The starting design was an antibody Fv, a paired heavy and light variable domain, set against a DUF1963 domain-containing protein from an unclassified Gordonia. All structures here were modeled, so every effect on binding is a prediction and not a measurement.

Target sequence: MTQPQRGNVRVHFTKAEMEEGLLETGHPYPDVIWKVEGGVLFMRFASSNQGENSWDYIFSPSKWAWIETE

Starting design: VH: QVQLVQSGGGLVQPGGSLRVSCAASGFTFSRHTMDWVRQAPGKGFEWVGRSKSKADGYTTEYAASVRGRFTISRHTSEDLLYLELNTVKTEDTAVYFCAREPPSPSIVPDRDGLFDIWGQGTMVTVSS VL: DIQMTQSPSSVSASVGDRVIITCRASQGISRELAWYQQKPGRAPRLLIYDAIFLKSGVPSRFSGRGSGTEFTLTINSLQPEDFATYYCQQYYSYPGTFGGGTKVEIK

Predicted starting complex, target first:
């Protein structure tokens, strides 16, 4: 079971998503709690007053390519 | 360059009909849900309806205020979106905008109904 | 339908001023809120999506905050080109609904 991490995350989406989507490549998500589980990227803002199993963003494996963390 | 260029519109009498058109360029038209949104003179915006993407069978949905009177369709080989206004009323007087919904990379949130690109607007005046 | 209430309906401001516009939703909409700018006779322009993210090409003097039911658009150091009407819009549930607008005009 993957333990969530905390930090700034920059998400790089797949080429098809970048070319026609709203989001630019390397889209920044500051100060998030995040994990990757089964190829799915989960993120929540650390400032969100939510439970540990509540996520602000869930990205499917086919839509995101890689992330940068700090 | 991504753009939506509108045409048609004008003056129509109550009970009449007209068609407004929206030409898409610079993106894959079939992959996007396309919407019509209207703005009455001096007023805010009201969603009119949408044509979903090819993956969703281009199915259409309408606001209650226009359901049964308006029809949204596409000319898919020419990347055209249409709004046919039938049985028009004076309260249909507005600037009509076509708008593109971006695809959403996320399961959460699903960005249904966000508009990232708008056409320039087409004035429809319903007056006797 | 989710009702969106904007305030103020108008504001008179000078170049360089900080302007804050508020949008309230009749129920929780998470962060699924957009801000649009519209100049007279023009199409709306998307400024901010998901409450807080600037669309590409939007100046950094624009910022958004909020989640749930209460949201703000801030213009830091108002510029001449920022005199326009601003609208919020929820896309949490169909039909997507808009606030009544806030006109920002020169003092």
């Amino acid at each position: 079971m993957t333990q969530p991490q905390r930090g700034n995350v920059r998400v790089h989406f797949t080429k098809a998503e970048m070319e026609e989507g709203l989001l630019e490549t390397g889209h920044p998500y500051p100060d998030v709690i995040w994990k990757v589980e089964g190829g799915v990227l989960f993120m929540r803002f650390a400032s969100s007053n939510q439970g540990e199993n509540s996520w602000d963003y869930i990205f499917s494996p086919s839509k995101w390519a890689w992330i940068e963390t700090e | 360059q991504v753009q939506l260029v509108q045409s048609g519109g004008g003056l129509v009498q109550p009970g009449g009909s007209l068609r407004v058109s929206c030409a898409a360029s610079g993106f894959t038209f079939s992959r996007h849900t396309m919407d019509w949104v209207r703005q009455a003179p001096g007023k805010g915006f009201e969603w009119v309806g949408r044509s979903k993407s090819k993956a969703d069978g281009y199915t259409t949905e309408y606001a209650a205020s226009v359901r049964g009177r308006f029809t949204i369709s596409r000319h898919t080989s020419e990347d055209l979106l249409y709004l046919e206004l039938n049985t028009v009323k004076t309260e249909d007087t507005a600037v009509y905008f076509c708008a593109r919904e971006p695809p959403s990379p996320s399961i959460v949130p699903d960005r249904d109904g966000l508009f990232d690109i708008w056409g320039q607007g087409t004035m429809v005046t319903v007056s006797s | 339908d989710i009702q969106m209430t904007q305030s103020p309906s108008s504001v008179s401001a000078s170049v360089g001023d900080r302007v804050i516009i508020t949008c309230r939703a009749s129920q929780g909409i998470s962060r699924e809120l957009a801000w649009y700018q519209q100049k007279p006779g023009r199409a709306p322009r998307l400024l901010i999506y998901d409450a807080i993210f600037l669309k590409s090409g939007v100046p950094s003097r624009f910022s958004g905050r909020g989640s749930g039911t209460e949201f703000t658009l801030t213009i830091n150091s108002l510029q001449p080109e920022d005199f326009a009407t601003y609208y919020c819009q929820q896309y949490y549930s169909y039909p997507g609904t808009f606030g009544g607008g806030t006109k920002v005009e020169i003092k």

Residues are numbered sequentially along each chain, without an antibody numbering scheme. Heavy CDR-H3 lay over target Glu20 to Leu23 and hydrogen-bonded, backbone to backbone, with the strand at target Ile58. Heavy Thr28 reached target Glu20, while the light chain covered target Leu22, His27, Tyr29, Phe45 and Asp56.

## Design 1

Heavy Ser106Gly and Val108Leu changed CDR-H3, where the serine rested on target Phe59 and the valine on target Ile58. The predicted consequence for complex formation was a loss.

Leu108 kept the backbone bond to target Ile58 and reached target Tyr57, but Gly106 only grazed the surface. Several other contacts disappeared, including the bond from light Asp50 to target Tyr57. Added flexibility or bulk may have shifted the loop. Neither swap was kept.

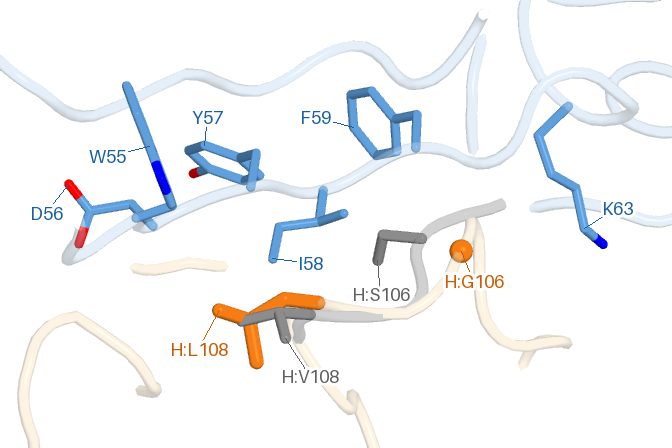
Heavy Ser106Gly and Val108Leu near target Tyr57, Ile58 and Phe59, with old side chains gray, new ones orange and target residues blue. Each close-up shows one of several predicted models, with close polar atoms joined by dashes; the description keeps to bonds found in a majority of the models.

## Design 2

Light Phe53Gly removed a CDR-L2 ring that nestled against target His27, Tyr29 and Phe45. The predicted binding outlook was strongly negative.

The complex could not be modeled reliably. Glycine has no side chain to fill this aromatic patch, which probably explains the loss. Phe53 stayed.

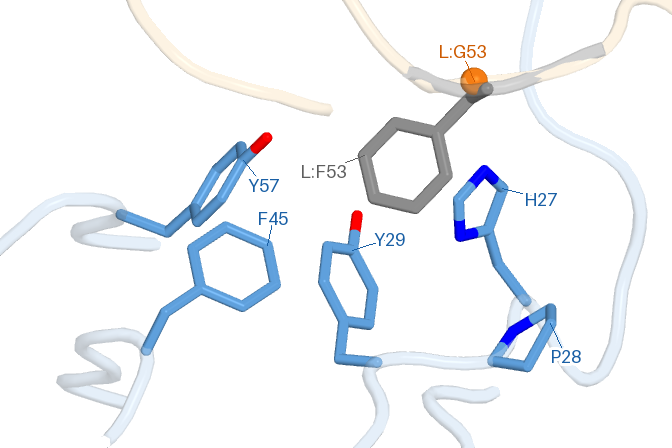
Light Phe53Gly, overlaid on the earlier pose, with target His27, Tyr29 and Phe45.

## Design 3

Heavy Phe27Tyr changed a CDR-H1 residue that brushed target Glu20. Light Tyr49Phe changed a framework residue that lay against target Leu22 and Leu23 and hydrogen-bonded to target His27. The result was a looser predicted binder than the best design so far.

Its placement was uncertain. Losing the hydroxyl of light Tyr49 is a plausible cause, though the heavy swap may have contributed. Both were dropped.

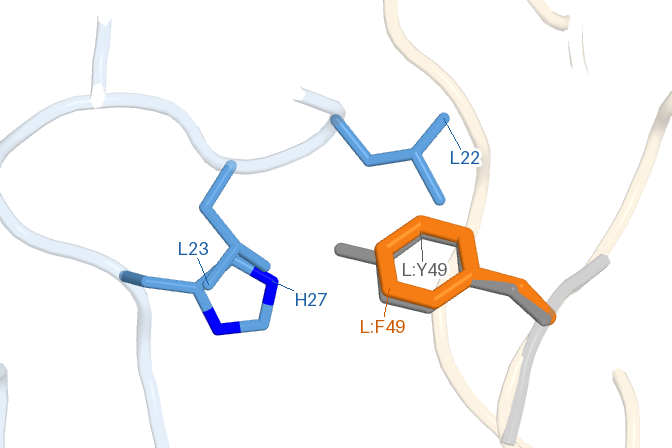
Light Tyr49Phe beside target Leu22, Leu23 and His27.

## Design 4

Heavy Thr28Tyr replaced a CDR-H1 residue that hydrogen-bonded to target Glu20 through both backbone and side chain. As a result, much predicted affinity was lost.

No dependable pose emerged. Tyrosine also carries a hydroxyl, but probably too far from the backbone to reproduce threonine's close grip on the carboxylate. Thr28 stayed.

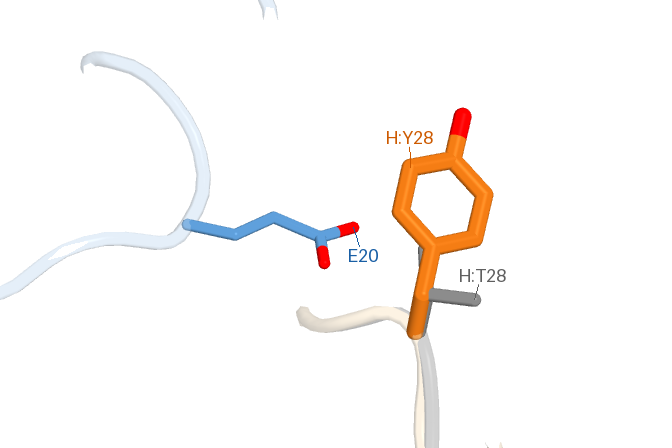
Heavy Thr28Tyr, overlaid on the earlier pose, with target Glu20.

## Design 5

Heavy Ser104Thr and Leu114Phe enlarged two CDR-H3 residues. The serine skimmed target Glu17 and Lys63, and the leucine skimmed target Leu22. The predicted call was sharply reduced binding.

The binder's position was unresolved, and such faint original contacts do not explain the loss. Both swaps were discarded.

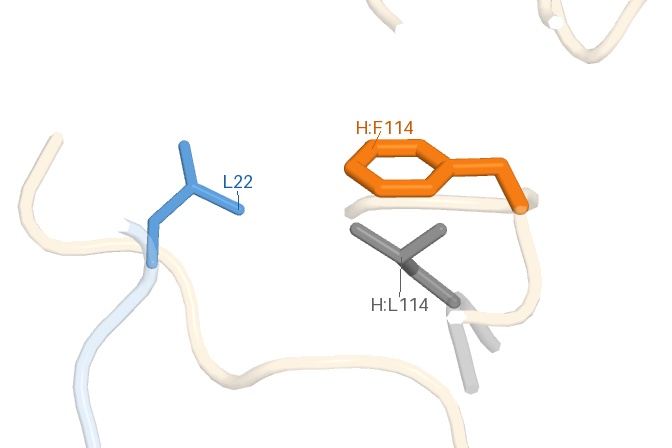
Heavy Leu114Phe next to target Leu22.

## Design 6

Light Phe53Ile altered the ring against target His27, Tyr29 and Phe45, while light Ser56Leu removed a hydrogen bond to target Glu24. Modeled binding came out far weaker than for the best design so far.

There was no trustworthy pose. Branched isoleucine may fit an aromatic patch less well than a flat ring, but the leucine could share the blame. Neither was kept.

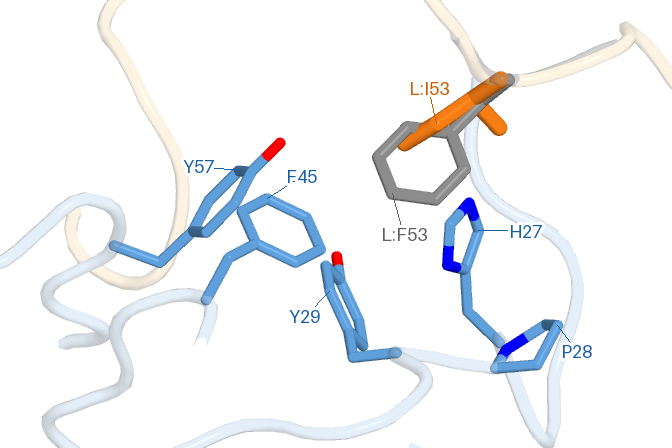
Light Phe53Ile, overlaid on the earlier pose, with target His27, Tyr29 and Phe45.

## Design 7

Heavy Pro105Ile, heavy Asp116Tyr and light Tyr49Glu came together. The proline touched target Phe13, Leu23, Phe59 and Lys63, the aspartate grazed target Leu22, and the tyrosine met target Leu22, Leu23 and His27. The predicted consequence was a large loss.

The model settled on no clear arrangement. Removing proline may have loosened CDR-H3, and glutamate would put a charge against leucines. All three swaps were dropped.

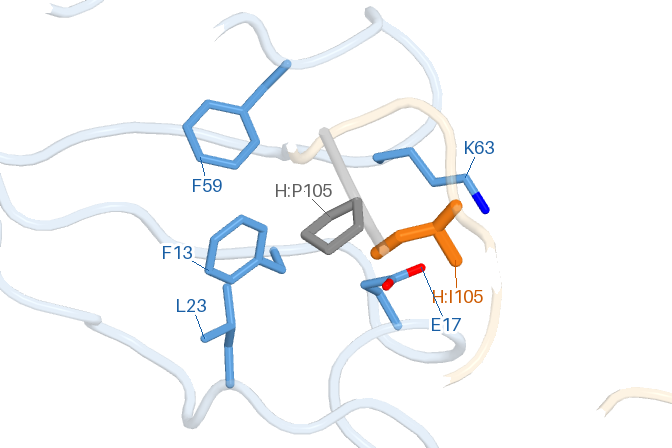
Heavy Pro105Ile, overlaid on the earlier pose, with target Phe13, Leu23, Phe59 and Lys63.

## Design 8

Heavy Arg111Tyr replaced a CDR-H3 residue that had only glancing contact with target Leu23. The predicted binding outlook was positive.

Tyr111 settled against target Leu22 and Leu23. A broad, uncharged ring probably covers these nonpolar side chains better than a flexible, charged arginine. This became the best design so far.

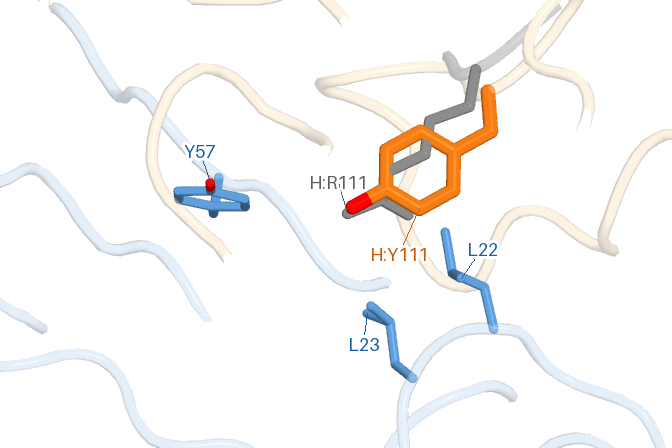
Heavy Arg111Tyr with target Leu22, Leu23 and Tyr57.

## Design 9

Heavy Phe27Pro and His32Thr changed CDR-H1 residues that now touched target Glu20, the histidine through a hydrogen bond. Heavy Tyr111Arg took the ring off target Leu22 and Leu23. This made a far looser predicted binder than the best design so far.

Neither Pro27 nor Thr32 held a lasting contact, Arg111 only skimmed the target, and heavy Thr28 lost its bonds to target Glu20. Both sites seem to have suffered, and none of the swaps was kept.

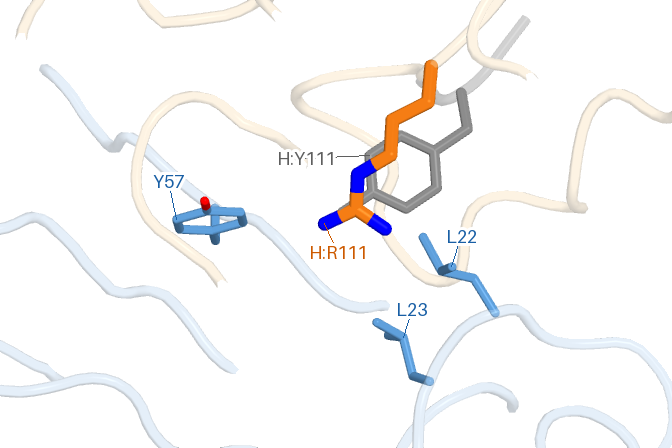
Heavy Tyr111Arg with target Leu22, Leu23 and Tyr57.

## Design 10

Light Arg31Lys changed a CDR-L1 residue that lay on target Phe45, hydrogen-bonded to target Ser48 and formed a salt bridge with target Asp56. Light Tyr49Val shrank the residue meeting target Leu22, Leu23 and His27. Predicted affinity fell steeply as a result.

The pose was unreliable. Lysine keeps the charge but lacks arginine's flat end, and valine offers neither ring nor hydroxyl. Either could have mattered, and both were dropped.

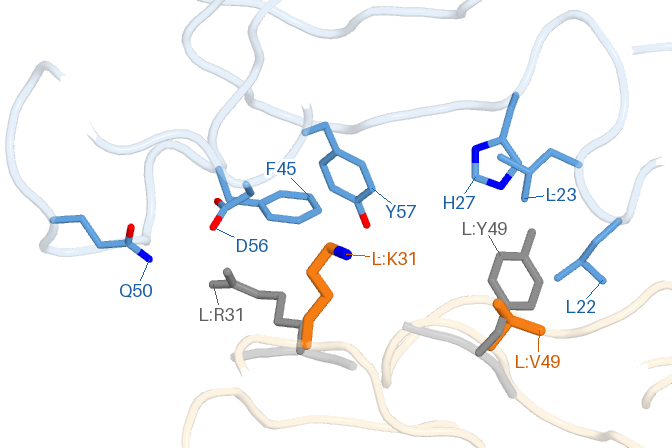
Light Arg31Lys and Tyr49Val, overlaid on the earlier pose, with target Leu22, Leu23, His27, Phe45 and Asp56.

## Design 11

Heavy Tyr111His put a different ring at the position covering target Leu22 and Leu23. The predicted call was reduced binding.

His111 made no persistent contact, and light Leu46 also lost touch with target Leu22. Histidine is probably too small and polar for this patch, so Tyr111 stayed.

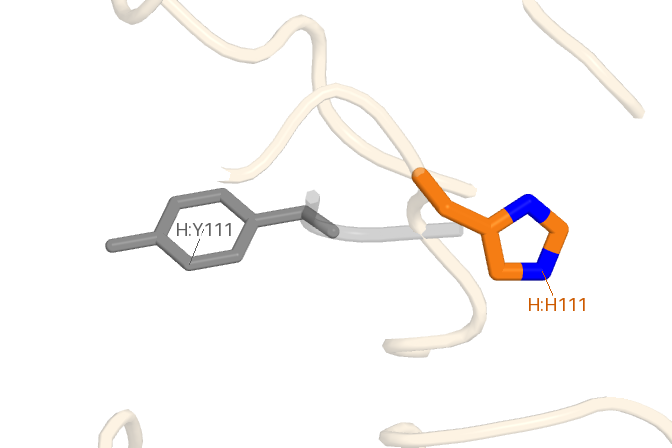
Heavy Tyr111His, with the old binder overlaid on the new pose and no target residue near enough to draw.

## Design 12

Heavy Ser106Asp changed the residue resting on target Phe59. Light Ser30Asn and Leu54Pro changed CDR-L1 and CDR-L2 positions without stable target contacts. Modeled binding came out stronger than for the best design so far.

Asp106 hydrogen-bonded through its backbone to target Ser60. Heavy Ile107 gained contact with target Phe59 and Lys63, while heavy Pro105 left target Phe13, Leu23 and Phe59, suggesting that the loop had reseated. The new light residues still stood clear of the target. This design could not separate the three swaps, and all were carried forward.

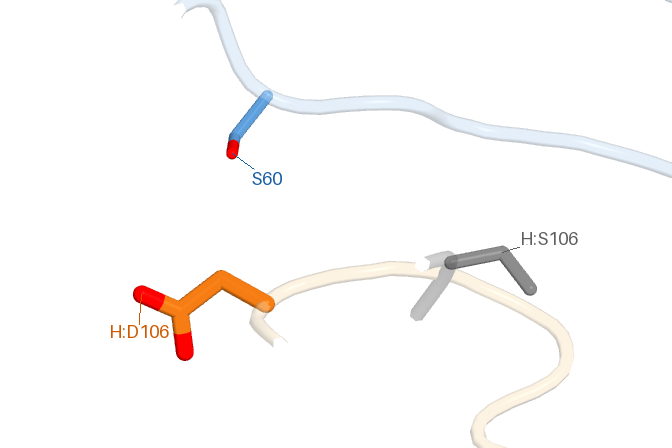
Heavy Ser106Asp near target Ser60, with the old binder overlaid on the new pose.

## Design 13

Heavy Arg31Met removed a CDR-H1 salt bridge to target Glu20, heavy Val108Thr added polarity against target Ile58, and light Phe53Arg put a charge beside target His27, Tyr29 and Phe45. The predicted consequence for the complex was a large loss.

No convincing pose was found. Each swap plausibly spoiled a chemical match, so none can be singled out. All were discarded.

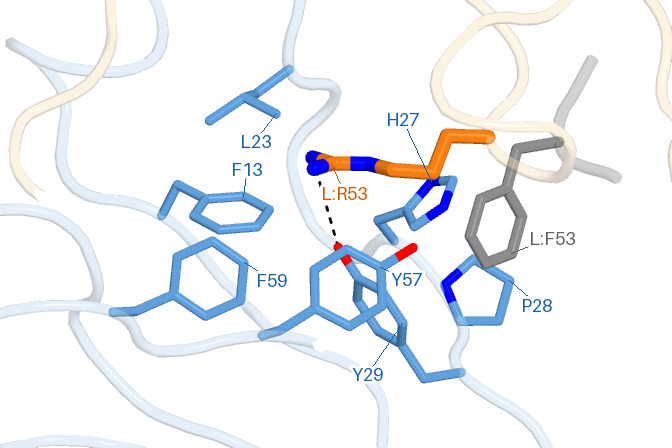
Light Phe53Arg with target His27, Pro28, Tyr29 and Tyr57.

## Design 14

Heavy Leu114Ile reshaped a residue now lying against target Leu22. Light Arg31Phe replaced the arginine that met target Phe45, Ser48 and Asp56. The predicted binding outlook was positive.

Ile114 still touched target Leu22, and Phe31 lay against target Phe45, Asp56 and Tyr57. Light Asn30 gained a hydrogen bond to target Asp56 and light Phe53 reached target Pro30, although light Ser56 lost its bond to target Glu24. Aromatic packing and the new polar partner may have offset the missing salt bridge. Both swaps joined the best design so far, with their separate effects unknown.

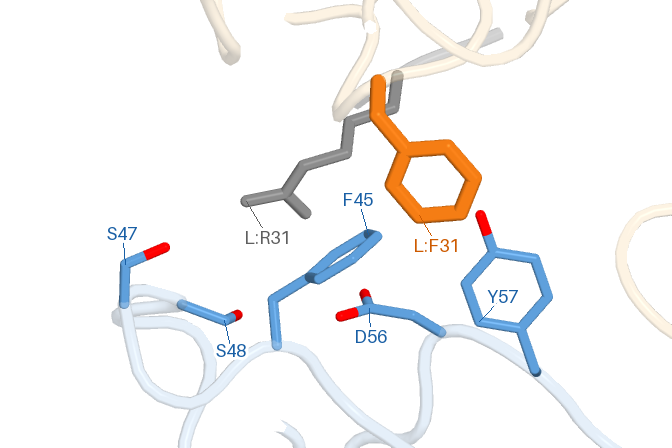
Light Arg31Phe with target Phe45, Ser48, Asp56 and Tyr57.

## Design 15

Heavy Pro102Ile replaced a CDR-H3 proline resting on target Gly21 and Leu22. It gave a far looser predicted binder than the best design so far.

Ile102 retained only target Leu22. Despite some new contacts elsewhere, heavy Thr28 lost its bonds to target Glu20, and heavy Arg31 its bond to the backbone of target Glu19. The compact proline probably lets this target loop sit close to CDR-H1, and it stayed.

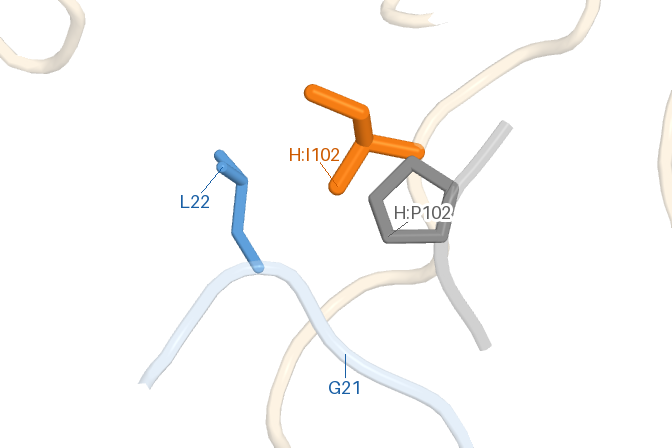
Heavy Pro102Ile with target Gly21 and Leu22.

## Design 16

Heavy Asp106Asn neutralized a residue that by now only brushed target Ser60 and Lys63. As a result, predicted affinity dropped sharply.

Asn106 kept no regular contact, and heavy Arg31 lost its bond to target Glu19. Since the two side chains are similar in shape, attraction to target Lys63 may matter, though no salt bridge was seen. The swap was dropped.

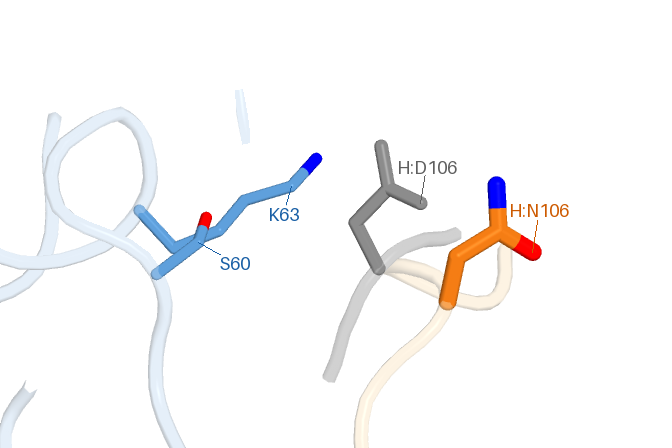
Heavy Asp106Asn with target Ser60 and Lys63.

## Design 17

Heavy Asp106Ser restored the starting residue at that same position near target Ser60 and Lys63. The predicted call was greatly reduced binding.

The complex had no well-defined pose. This lone reversal suggests that aspartate mattered in the current design, perhaps through charge or loop shape, though its light contacts do not explain the size of the effect. Asp106 stayed.

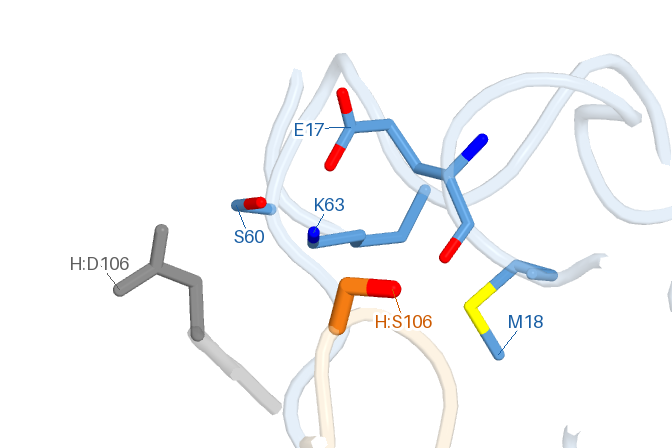
Heavy Asp106Ser, overlaid on the earlier pose, with target Glu17, Met18, Ser60 and Lys63.

## Design 18

Heavy Thr28Val removed a hydroxyl bonded to target Glu20, heavy Ile114Val shortened the residue on target Leu22, and light Phe31Tyr added a hydroxyl near target Phe45, Asp56 and Tyr57. Modeled binding came out far weaker than for the best design so far.

The binder could not be placed with confidence. Losing the threonine hydroxyl is a plausible cause, but no swap was tested alone. None was kept.

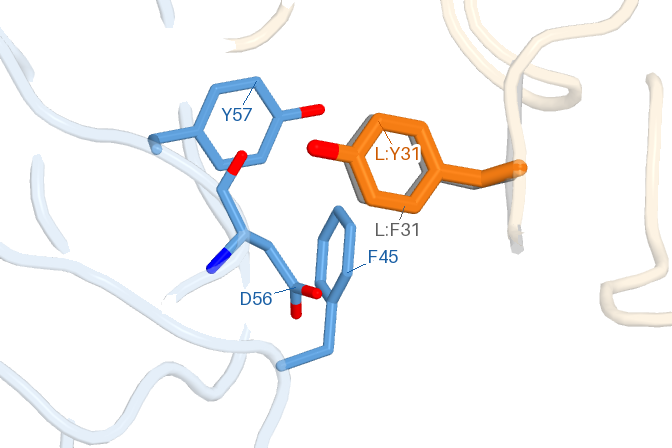
Light Phe31Tyr, overlaid on the earlier pose, with target Phe45, Asp56 and Tyr57.

## The final design

Design 14 was the best overall, with a confidently modeled interface and far better predicted binding than the start. It carried heavy Ser106Asp, Arg111Tyr and Leu114Ile, and light Ser30Asn, Arg31Phe and Leu54Pro.

Final sequence: VH: QVQLVQSGGGLVQPGGSLRVSCAASGFTFSRHTMDWVRQAPGKGFEWVGRSKSKADGYTTEYAASVRGRFTISRHTSEDLLYLELNTVKTEDTAVYFCAREPPSPDIVPDYDGIFDIWGQGTMVTVSS VL: DIQMTQSPSSVSASVGDRVIITCRASQGINFELAWYQQKPGRAPRLLIYDAIFPKSGVPSRFSGRGSGTEFTLTINSLQPEDFATYYCQQYYSYPGTFGGGTKVEIK

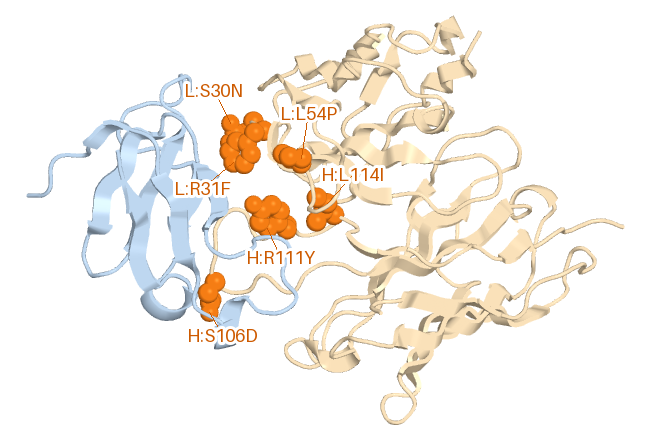
The final complex, with the target pale blue, the binder pale orange and side chains that differ from the start as orange spheres.

The predictions favored polar partners for target Glu20, supplied by heavy Thr28, Arg31 and His32, with compact heavy Pro102 nearby. Target Leu22 and Leu23 suited broad, largely nonpolar cover from heavy Tyr111 and light Tyr49, the latter also hydrogen-bonding to target His27. Heavy Ile114 added contact with target Leu22.

Around target Tyr29, Phe45 and Tyr57, the models favored aromatic rings, clearly at light Phe53 and more tentatively at light Phe31, with light Asn30 bonding to target Asp56. They also favored heavy Asp106 near target Lys63, while heavy Val108 maintained the backbone pairing with target Ile58.

The clearest changes to avoid were tyrosine at heavy 28, isoleucine at heavy 102, neutral replacements for heavy Asp106, arginine or histidine at heavy 111, and loss of the ring at light 53. Every replacement of light Tyr49 also accompanied weaker predicted binding, though always alongside other swaps.